# Side-chain edits in a minibinder against a Sphingomonadales tail assembly chaperone

The target is a tail assembly chaperone from Sphingomonadales, possibly a single domain of the full protein.

Target sequence: MDIGNLGKKIDLNPGTWIEDVPDMEGVRFLVRSTNFKPFKIASAGLARRSGKKLRTDAGVVNFAVTMGSALAEHILLDWDGVTENGKPLKYDAKKALALLTADDDFGIGDAYRRAVEWAGDQVAERIAETAEEAAGN

The site is mostly helical. It takes in the target's stretch from Phe39 to Gly51, a loop at Leu54 to Thr56, a helical surface from Asp57 to Met67, and a charged region from Asp104 to Asp121. The binder has 68 residues and meets this site with two helices.

Starting design: MDEDDLEEAIEEFNSSYRYFWRIWRKYRRAKRKGKLTKKIRKKAYRAYRAFIRAADLFLAALEDDDDD

Backbone model:
Amino acid sequence: MDIGNLGKKIDLNPGTWIEDVPDMEGVRFLVRSTNFKPFKIASAGLARRSGKKLRTDAGVVNFAVTMGSALAEHILLDWDGVTENGKPLKYDAKKALALLTADDDFGIGDAYRRAVEWAGDQVAERIAETAEEAAGN
Amino acid sequence: MDEDDLEEAIEEFNSSYRYFWRIWRKYRRAKRKGKLTKKIRKKAYRAYRAFIRAADLFLAALEDDDDD
């Protein structure tokens, strides 16, 4: 059982540790597959609620930042090897949310959103590959 | 309601979602470097619209699947 889920109903999707994250040496993420249905529902709901605002450059930027909240809630469960001011930063859900929803011109929020989504895609690919190998028999 | 229709909507949502992210990053990179073109802006806008349509279809299919 993942400690990050204390106080919640047991989730049968505990995530997978993904290593070798591009451009993030020494970092690994515990993530669910991006095919996780609650993430897809949250993502679609955010897109629908953003509607008309997504017709402007500012609205599209805000949507990308808001998608970070869906990643923080449904995909990213833990991390290892993340640092702040040169010191190890222990995973904390509030810090993860702040990082994944950061809207900065330096792009750190964008970098982490991409890395977490990439990691979740790796989980999805591993599941699909396993299913194909079993069926290929 | 037909489970195949929901799965097709999910696949379309996934495809448009990934494309939107890819194009959005291209847009952001170009804007940051002062190299944003009309072509890149138009592609980003089309990617966003396709994603919104796919999101609406996915949510509609989900509601039909759960509806009486």
């Amino acid at each position: 059982m993942d400690i990050g889920n204390l106080g919640k109903k047991i989730d049968l999707n505990p995530g997978t540790w993904i290593e070798d994250v591009p451009d993030m040496e020494g970092v690994r993420f515990l993530v669910r597959s991006t095919n996780f249905k609650p993430f897809k529902i949250a993502s679609a709901g955010l897109a629908r609620r953003s509607g008309k605002k997504l017709r402007t450059d500012a609205g599209v930027v805000n949507f990308a930042v808001t998608m970070g909240s869906a990643l923080a809630e449904h995909i990213l469960l833990d991390w290892d090897g993340v640092t702040e001011n040169g010191k190890p930063l222990k995973y904390d859900a509030k810090k993860a949310l702040a990082l994944l929803t950061a809207d900065d011109d330096f792009g750190i929020g964008d970098a982490y959103r991409r890395a977490v989504e990439w990691a979740g895609d790796q989980v999805a690919e591993r599941i699909a590959e396993t299913a194909e190998e079993a069926a290929g028999n | 309601m037909d489970e195949d229709d929901l799965e097709e909507a999910i696949e379309e949502f996934n495809s448009s979602y990934r494309y939107f992210w890819r194009i959005w990053r291209k847009y952001r990179r170009a804007k940051r470097k002062g190299k944003l073109t009309k072509k890149i802006r138009k592609k980003a806008y089309r990617a966003y619209r396709a994603f919104i349509r796919a999101a609406d279809l996915f949510l509609a299919a989900l509601e039909d699947d759960d509806d009486d």

All structures and binding effects described here are computed, and none is measured. Each variant is built on the current lead, the best design up to that point, and compared with it.

## 1. Position 6

Changing leucine 6 to tyrosine leaves predicted binding about the same. Both side chains, early in the binder's first helix, only graze target Lys37, so the ring apparently finds little to engage. Elsewhere, binder Asp56 loses its salt bridge to target Arg48. The edit is not kept.

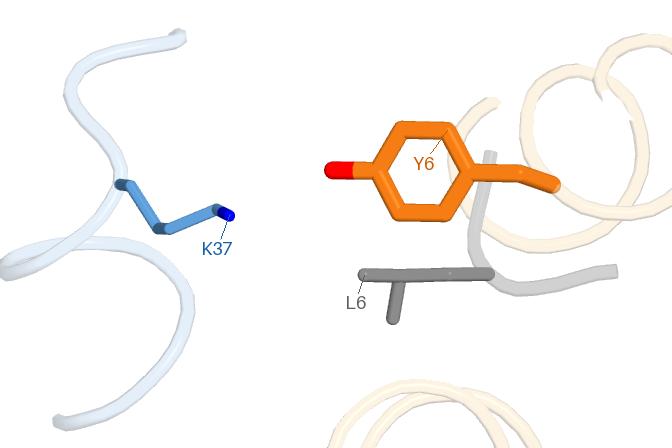
Leucine 6 to tyrosine near target Lys37, with the old side chain in gray, the new one in orange and target residues in blue. In every panel, a dashed line is a polar contact in that particular model; the text counts only contacts that most of the models share.

## 2. Position 59

With leucine 59 changed to phenylalanine, the binder is predicted to bind worse. Leu59, in the second helix, rests against target Ala44 and Arg48. The variant has no reliable modelled pose, so its contacts cannot be read, although a rigid ring may fit this spot poorly. Leucine stays.

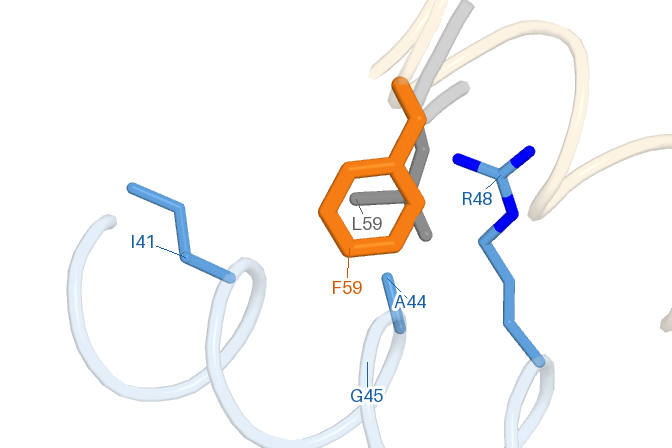
Leucine 59 to phenylalanine beside target Ile41, Ala44, Gly45 and Arg48.

## 3. Position 6

The edit of leucine 6 to isoleucine scores level with the current lead and is set aside. The faint touch on target Lys37 gives way to no consistent contact. Together with the tyrosine result, this suggests that position 6 contributes little to the interface.

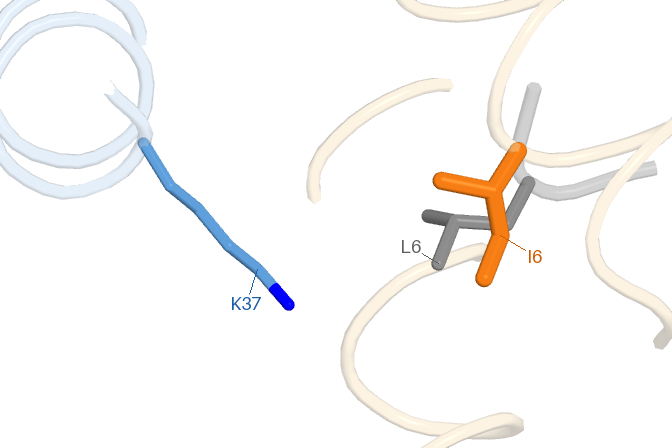
Leucine 6 to isoleucine near target Lys37.

## 4. Positions 13 and 59

Combining phenylalanine 13 to tyrosine with leucine 59 to methionine has little effect on predicted binding. In the first helix, Phe13 lies against target Lys40, Ser43 and Ala44. Tyrosine still covers Lys40 and Ala44, and forms hydrogen bonds to Ser43 and the Ala44 backbone. Binder Met59 retains leucine's contacts and also reaches target Ile41.

Both edits conserve the character of the side chain, which may explain why the pair is tolerated. Neither is adopted.

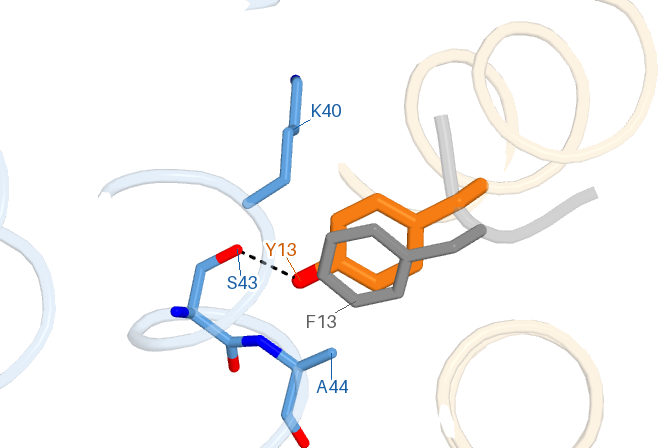
Phenylalanine 13 to tyrosine with target Lys40, Ser43 and Ala44.

## 5. Position 24

The variant with tryptophan 24 changed to tyrosine is expected to be a stronger binder. Trp24, in the first helix, covers target Val60 and Ala64, and tyrosine extends this contact to Val61. Nearby, binder Tyr27 gains packing on target Val60 and a hydrogen bond to the Asp57 backbone. Binder Arg28 gains a salt bridge to target Asp103, while binder Arg25 loses one to Asp110.

The smaller ring may let the helix settle better against this nonpolar patch. The variant becomes the current lead.

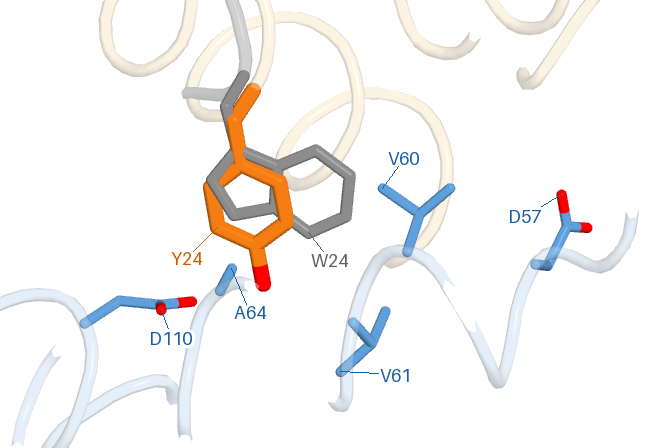
Tryptophan 24 to tyrosine among target Asp57, Val60, Val61, Ala64 and Asp110.

## 6. Positions 59 and 62

Together, leucine 59 to glycine and leucine 62 to proline are predicted to destabilize the complex greatly. These second-helix leucines cover target Ala44, Arg48 and Ile41, and neither replacement holds a lasting contact. The binder shifts, and its Phe13 comes away from target Ser43 and Ala44.

Glycine and proline both tend to disrupt helices, so lost packing and a less stable helix are plausible causes. The two edits cannot be judged separately, and both are discarded.

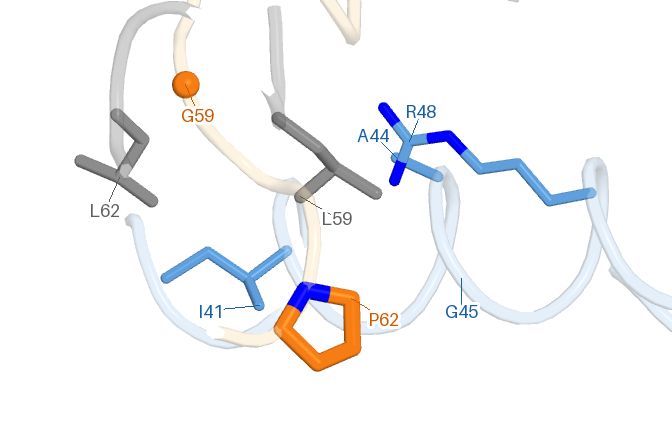
Leucine 59 to glycine and leucine 62 to proline opposite target Ile41, Ala44, Gly45 and Arg48.

## 7. Positions 21 and 48

A variant carrying tryptophan 21 to phenylalanine and tyrosine 48 to phenylalanine scores on a par with the current lead. In the first helix, either ring at position 21 contacts target Ala64 and Met67. In the second, binder Phe48 gives up tyrosine's hydrogen bond to the target's Ser50 backbone, but keeps Leu54 and Phe63 and adds packing on Ser50 and Val60. Binder Tyr27 loses its contacts with target Asp57 and Val60.

The gains and losses may roughly cancel. The current lead is unchanged.

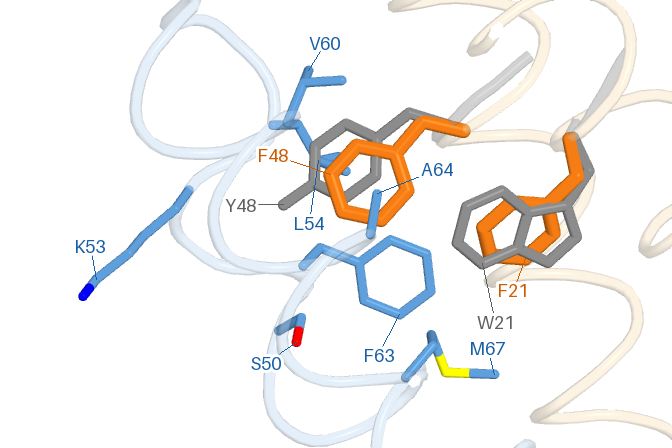
Tyrosine 48 to phenylalanine and tryptophan 21 to phenylalanine, with target Ser50, Leu54, Val60, Phe63, Ala64 and Met67 among the residues drawn.

## 8. Position 28

Changing arginine 28 to isoleucine is predicted to stabilize the complex. Arg28, late in the first helix, lies on target Val61 and forms salt bridges with Asp103 and Asp110, whereas isoleucine only brushes Val61 and Asp110. Binder Lys31 gains contact with target Val61, and binder Tyr27 loses its hydrogen bond to the Asp57 backbone.

These contacts do not readily explain the improvement, though exposed salt bridges often contribute little because water competes for the charges. Ile28 is carried forward.

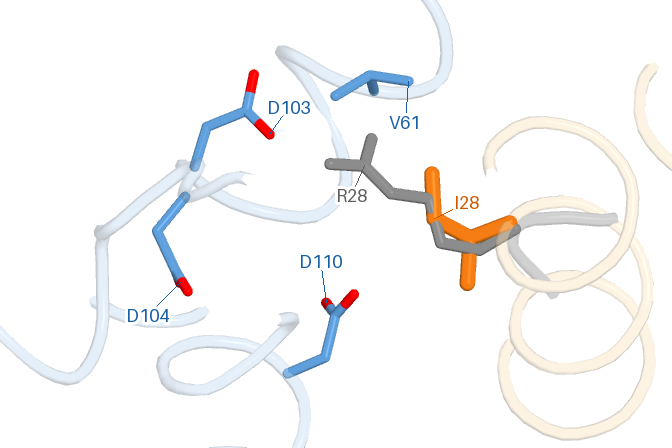
Arginine 28 to isoleucine near target Val61, Asp103, Asp104 and Asp110.

## 9. Positions 56 and 60

With aspartate 56 to asparagine and alanine 60 to aspartate, the design is predicted to bind better. Both positions lie in the second helix and face target Arg48. Asn56 replaces a salt bridge to this arginine with side-chain and backbone hydrogen bonds, and Asp60 forms a salt bridge where alanine hardly made contact. Binder Arg18 loses its pairing with target Asp121.

The negative charge thus moves one helical turn along, which may give the arginine better-placed partners. Neither edit is tested alone, and both enter the current lead.

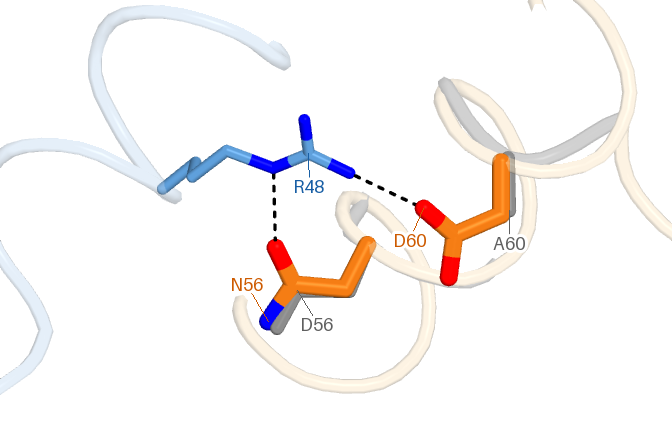
Aspartate 56 to asparagine and alanine 60 to aspartate around target Arg48.

## 10. Position 14

The edit of asparagine 14 to leucine is expected to give a much weaker binder. From the first helix, Asn14 makes a hydrogen bond to target Lys40, while leucine can only lean against it. The hydrogen bond from binder Tyr17 to target Glu117 also disappears, as does the salt bridge from binder Arg32 to target Asp110.

The lysine's charged tip probably needs a polar partner here. Asparagine is retained.

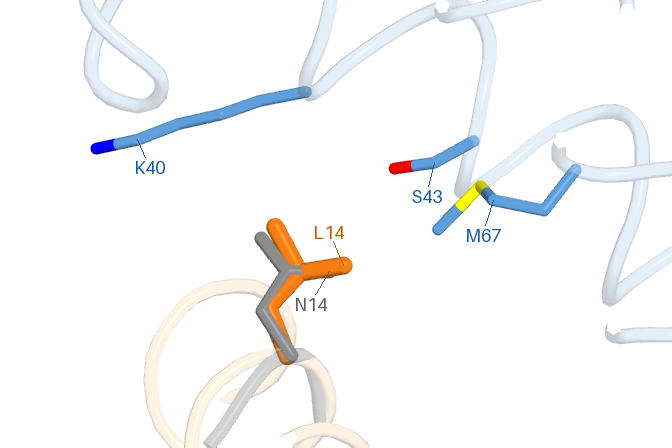
Asparagine 14 to leucine near target Lys40, Ser43 and Met67, with the old binder laid onto the new pose.

## 11. Position 13

Changing phenylalanine 13 to methionine yields a design that scores below the current lead. Methionine still reaches target Lys40 and Ala44 but misses Ser43, and binder Lys31 loses contact with target Asp57. Tyrosine, tolerated here in a paired edit, engages Ser43 as well, so a broad ring may suit this surface better than a flexible chain. The edit is dropped.

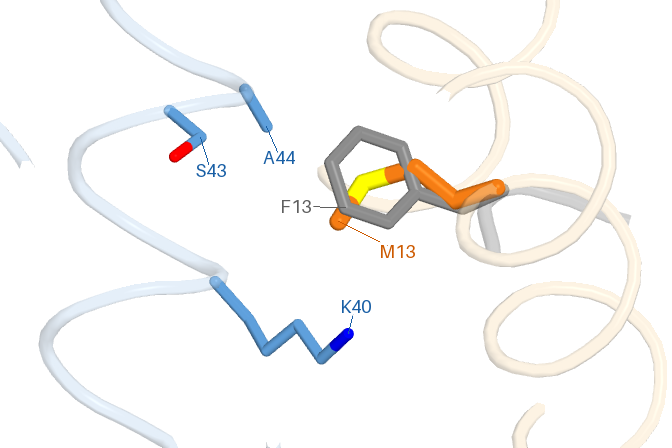
Phenylalanine 13 to methionine with target Lys40, Ser43 and Ala44.

## 12. Position 59

With leucine 59 changed to lysine, the binder is predicted to bind far worse. Lysine keeps leucine's contacts with target Ala44 and Arg48 and adds Gly45, but it brings a positive charge to a nonpolar spot beside an arginine, which is probably costly. Binder Phe51 also loses target Met67, and binder Arg32 loses its salt bridge to target Asp110.

Leucine stays. Across the variants tried, this position appears to favor an uncharged, aliphatic side chain of about its size.

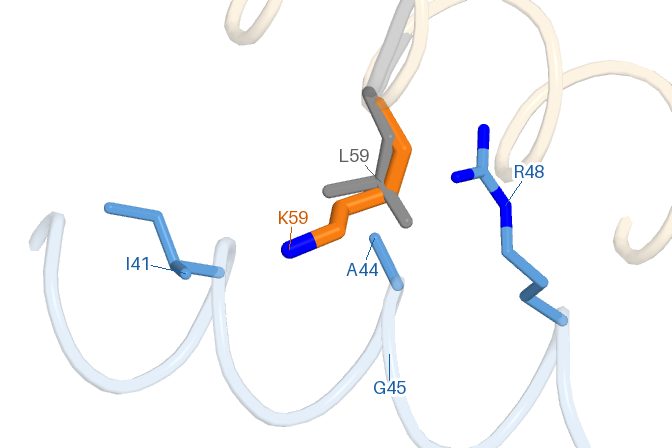
Leucine 59 to lysine beside target Ile41, Ala44, Gly45 and Arg48.

## 13. Positions 32 and 36

The pairing of arginine 32 to valine with leucine 36 to tyrosine scores far below the current lead. At the end of the first helix, Arg32 forms a salt bridge with target Asp110 and a hydrogen bond to the Asp104 backbone, and valine makes no stable contact. In the binder's loop, Tyr36 packs against and hydrogen-bonds to target Asp57, which leucine only skims. Meanwhile, binder Lys31 loses Asp57, and binder Tyr45 loses its contacts with target Thr56 and the Asp57 backbone.

Losing the arginine, crowding the Asp57 region, or both could be responsible. Neither edit is kept.

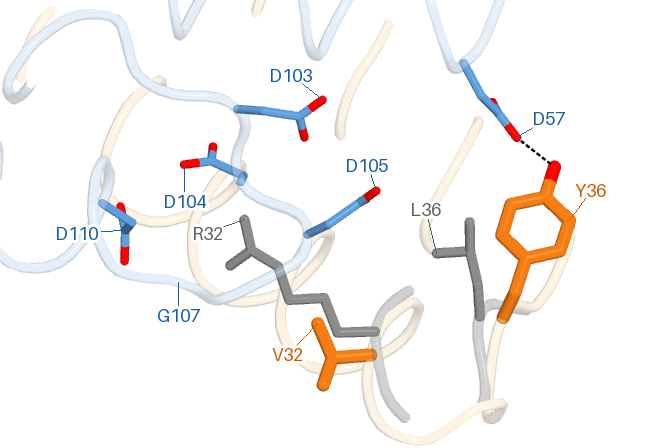
Arginine 32 to valine and leucine 36 to tyrosine near target Asp57, Asp103, Asp104, Asp105, Gly107 and Asp110.

## 14. Positions 14 and 48

Asparagine 14 to aspartate, made together with tyrosine 48 to glycine, is predicted to stabilize the complex. Asp14 turns the hydrogen bond with target Lys40 into a salt bridge. Binder Gly48 gives up tyrosine's hydrogen bonds to target Ser50 and its packing on Phe63, and scarcely reaches Leu54. However, binder Tyr45 now packs against target Leu54, binder Arg49 bonds to that leucine's backbone, and binder Arg18 regains target Asp121.

Aspartate fits the polar preference inferred at position 14, and removing the ring may let the target's loop approach the second helix. Their separate contributions are unknown, and both edits are carried forward.

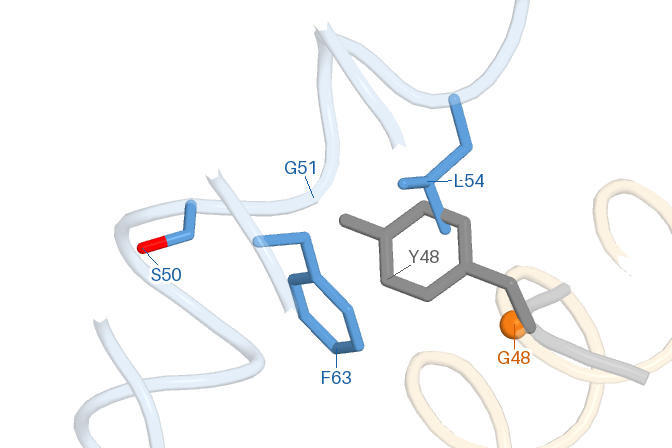
Tyrosine 48 to glycine near target Ser50, Gly51, Leu54 and Phe63.

## 15. Positions 45 and 56

Changing tyrosine 45 to glutamine and asparagine 56 to tryptophan makes little difference to predicted binding. In the second helix, Tyr45 spans target Leu54, Arg55, Thr56 and Val60 and hydrogen-bonds to Asp57, whereas glutamine only bonds to the Leu54 backbone. Binder Trp56 trades hydrogen bonds with target Arg48 for packing against it.

Tryptophan pairs well with arginine and might offset the lost tyrosine contacts, but the pair does not establish this. The current lead stands.

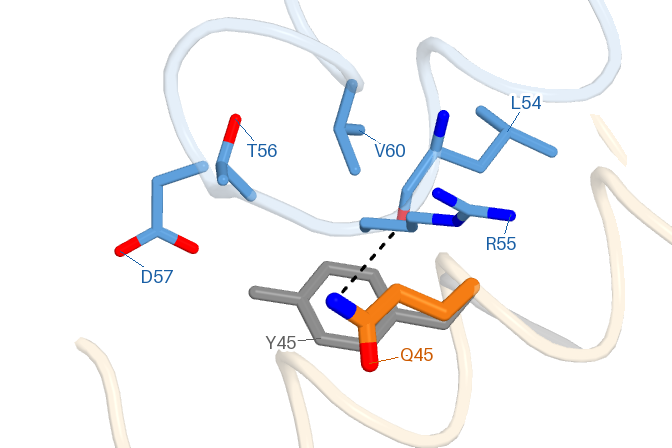
Tyrosine 45 to glutamine beside target Leu54, Arg55, Thr56, Asp57 and Val60.

## 16. Positions 10 and 52

The variant with isoleucine 10 to glutamate and isoleucine 52 to glutamate is expected to bind about as well as the current lead. In the first helix, Glu10 forms salt bridges with target Lys37 and Lys40, where isoleucine only grazes Lys40. In the second, Ile52 contacts target Ala47, Gly51, Leu54 and Phe63, and glutamate retains only Gly51.

A gain beside the lysines may be cancelling a loss on the nonpolar patch. The pair is not adopted.

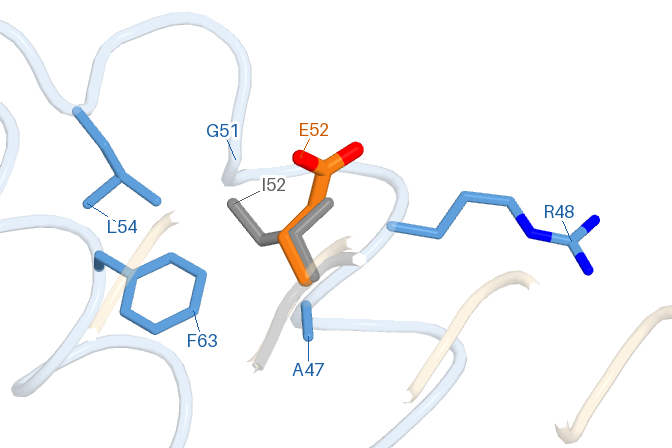
Isoleucine 52 to glutamate among target Ala47, Arg48, Gly51, Leu54 and Phe63.

## The final design and what the target favors

The best design overall is variant 14, which carries Asp14, Tyr24, Ile28, Gly48, Asn56 and Asp60. It is predicted to bind far better than the starting design, and its interface is modelled with confidence.

Final sequence: MDEDDLEEAIEEFDSSYRYFWRIYRKYIRAKRKGKLTKKIRKKAYRAGRAFIRAANLFLDALEDDDDD

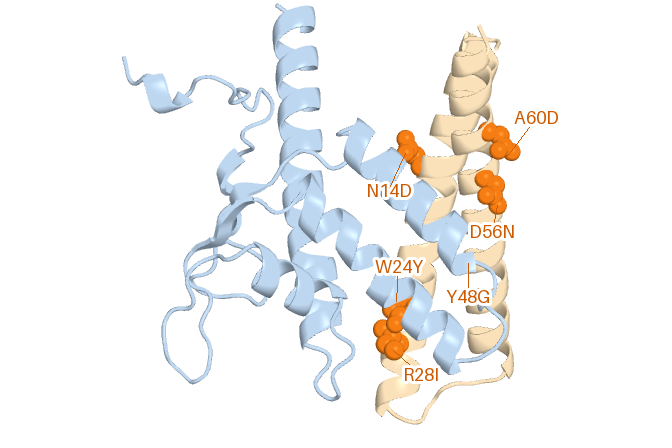
The whole final complex, with the target in pale blue, the binder in pale orange and side chains that differ from the start as orange spheres.

The predictions favor nonpolar cover along the target's helices. Binder Phe13, Phe58, Leu59 and Leu62 cover the target surface from Lys40 to Arg48, with an aromatic ring preferred at 13 and a leucine-like side chain at 59. Binder Phe20, Trp21, Tyr24, Phe51 and Ile52 cover the patch around target Val60, Phe63, Ala64 and Met67, where tyrosine is favored over tryptophan at 24.

Around this core, the predictions favor polar partners for the target's charges: binder Asp14 for target Lys40, binder Asn56 and Asp60 for target Arg48, and probably binder Arg32 for target Asp110. Glycine at binder position 48 accompanies new contacts with the target's Leu54 loop, although its evidence, like that for Asp14, Asn56, Asp60 and Arg32, comes from paired edits. Salt bridges are not always an advantage, since isoleucine scores above arginine at binder position 28.

The binder changes to avoid are leucine at 14, methionine at 13, phenylalanine or lysine at 59, glycine at 59 with proline at 62, and valine at 32 with tyrosine at 36.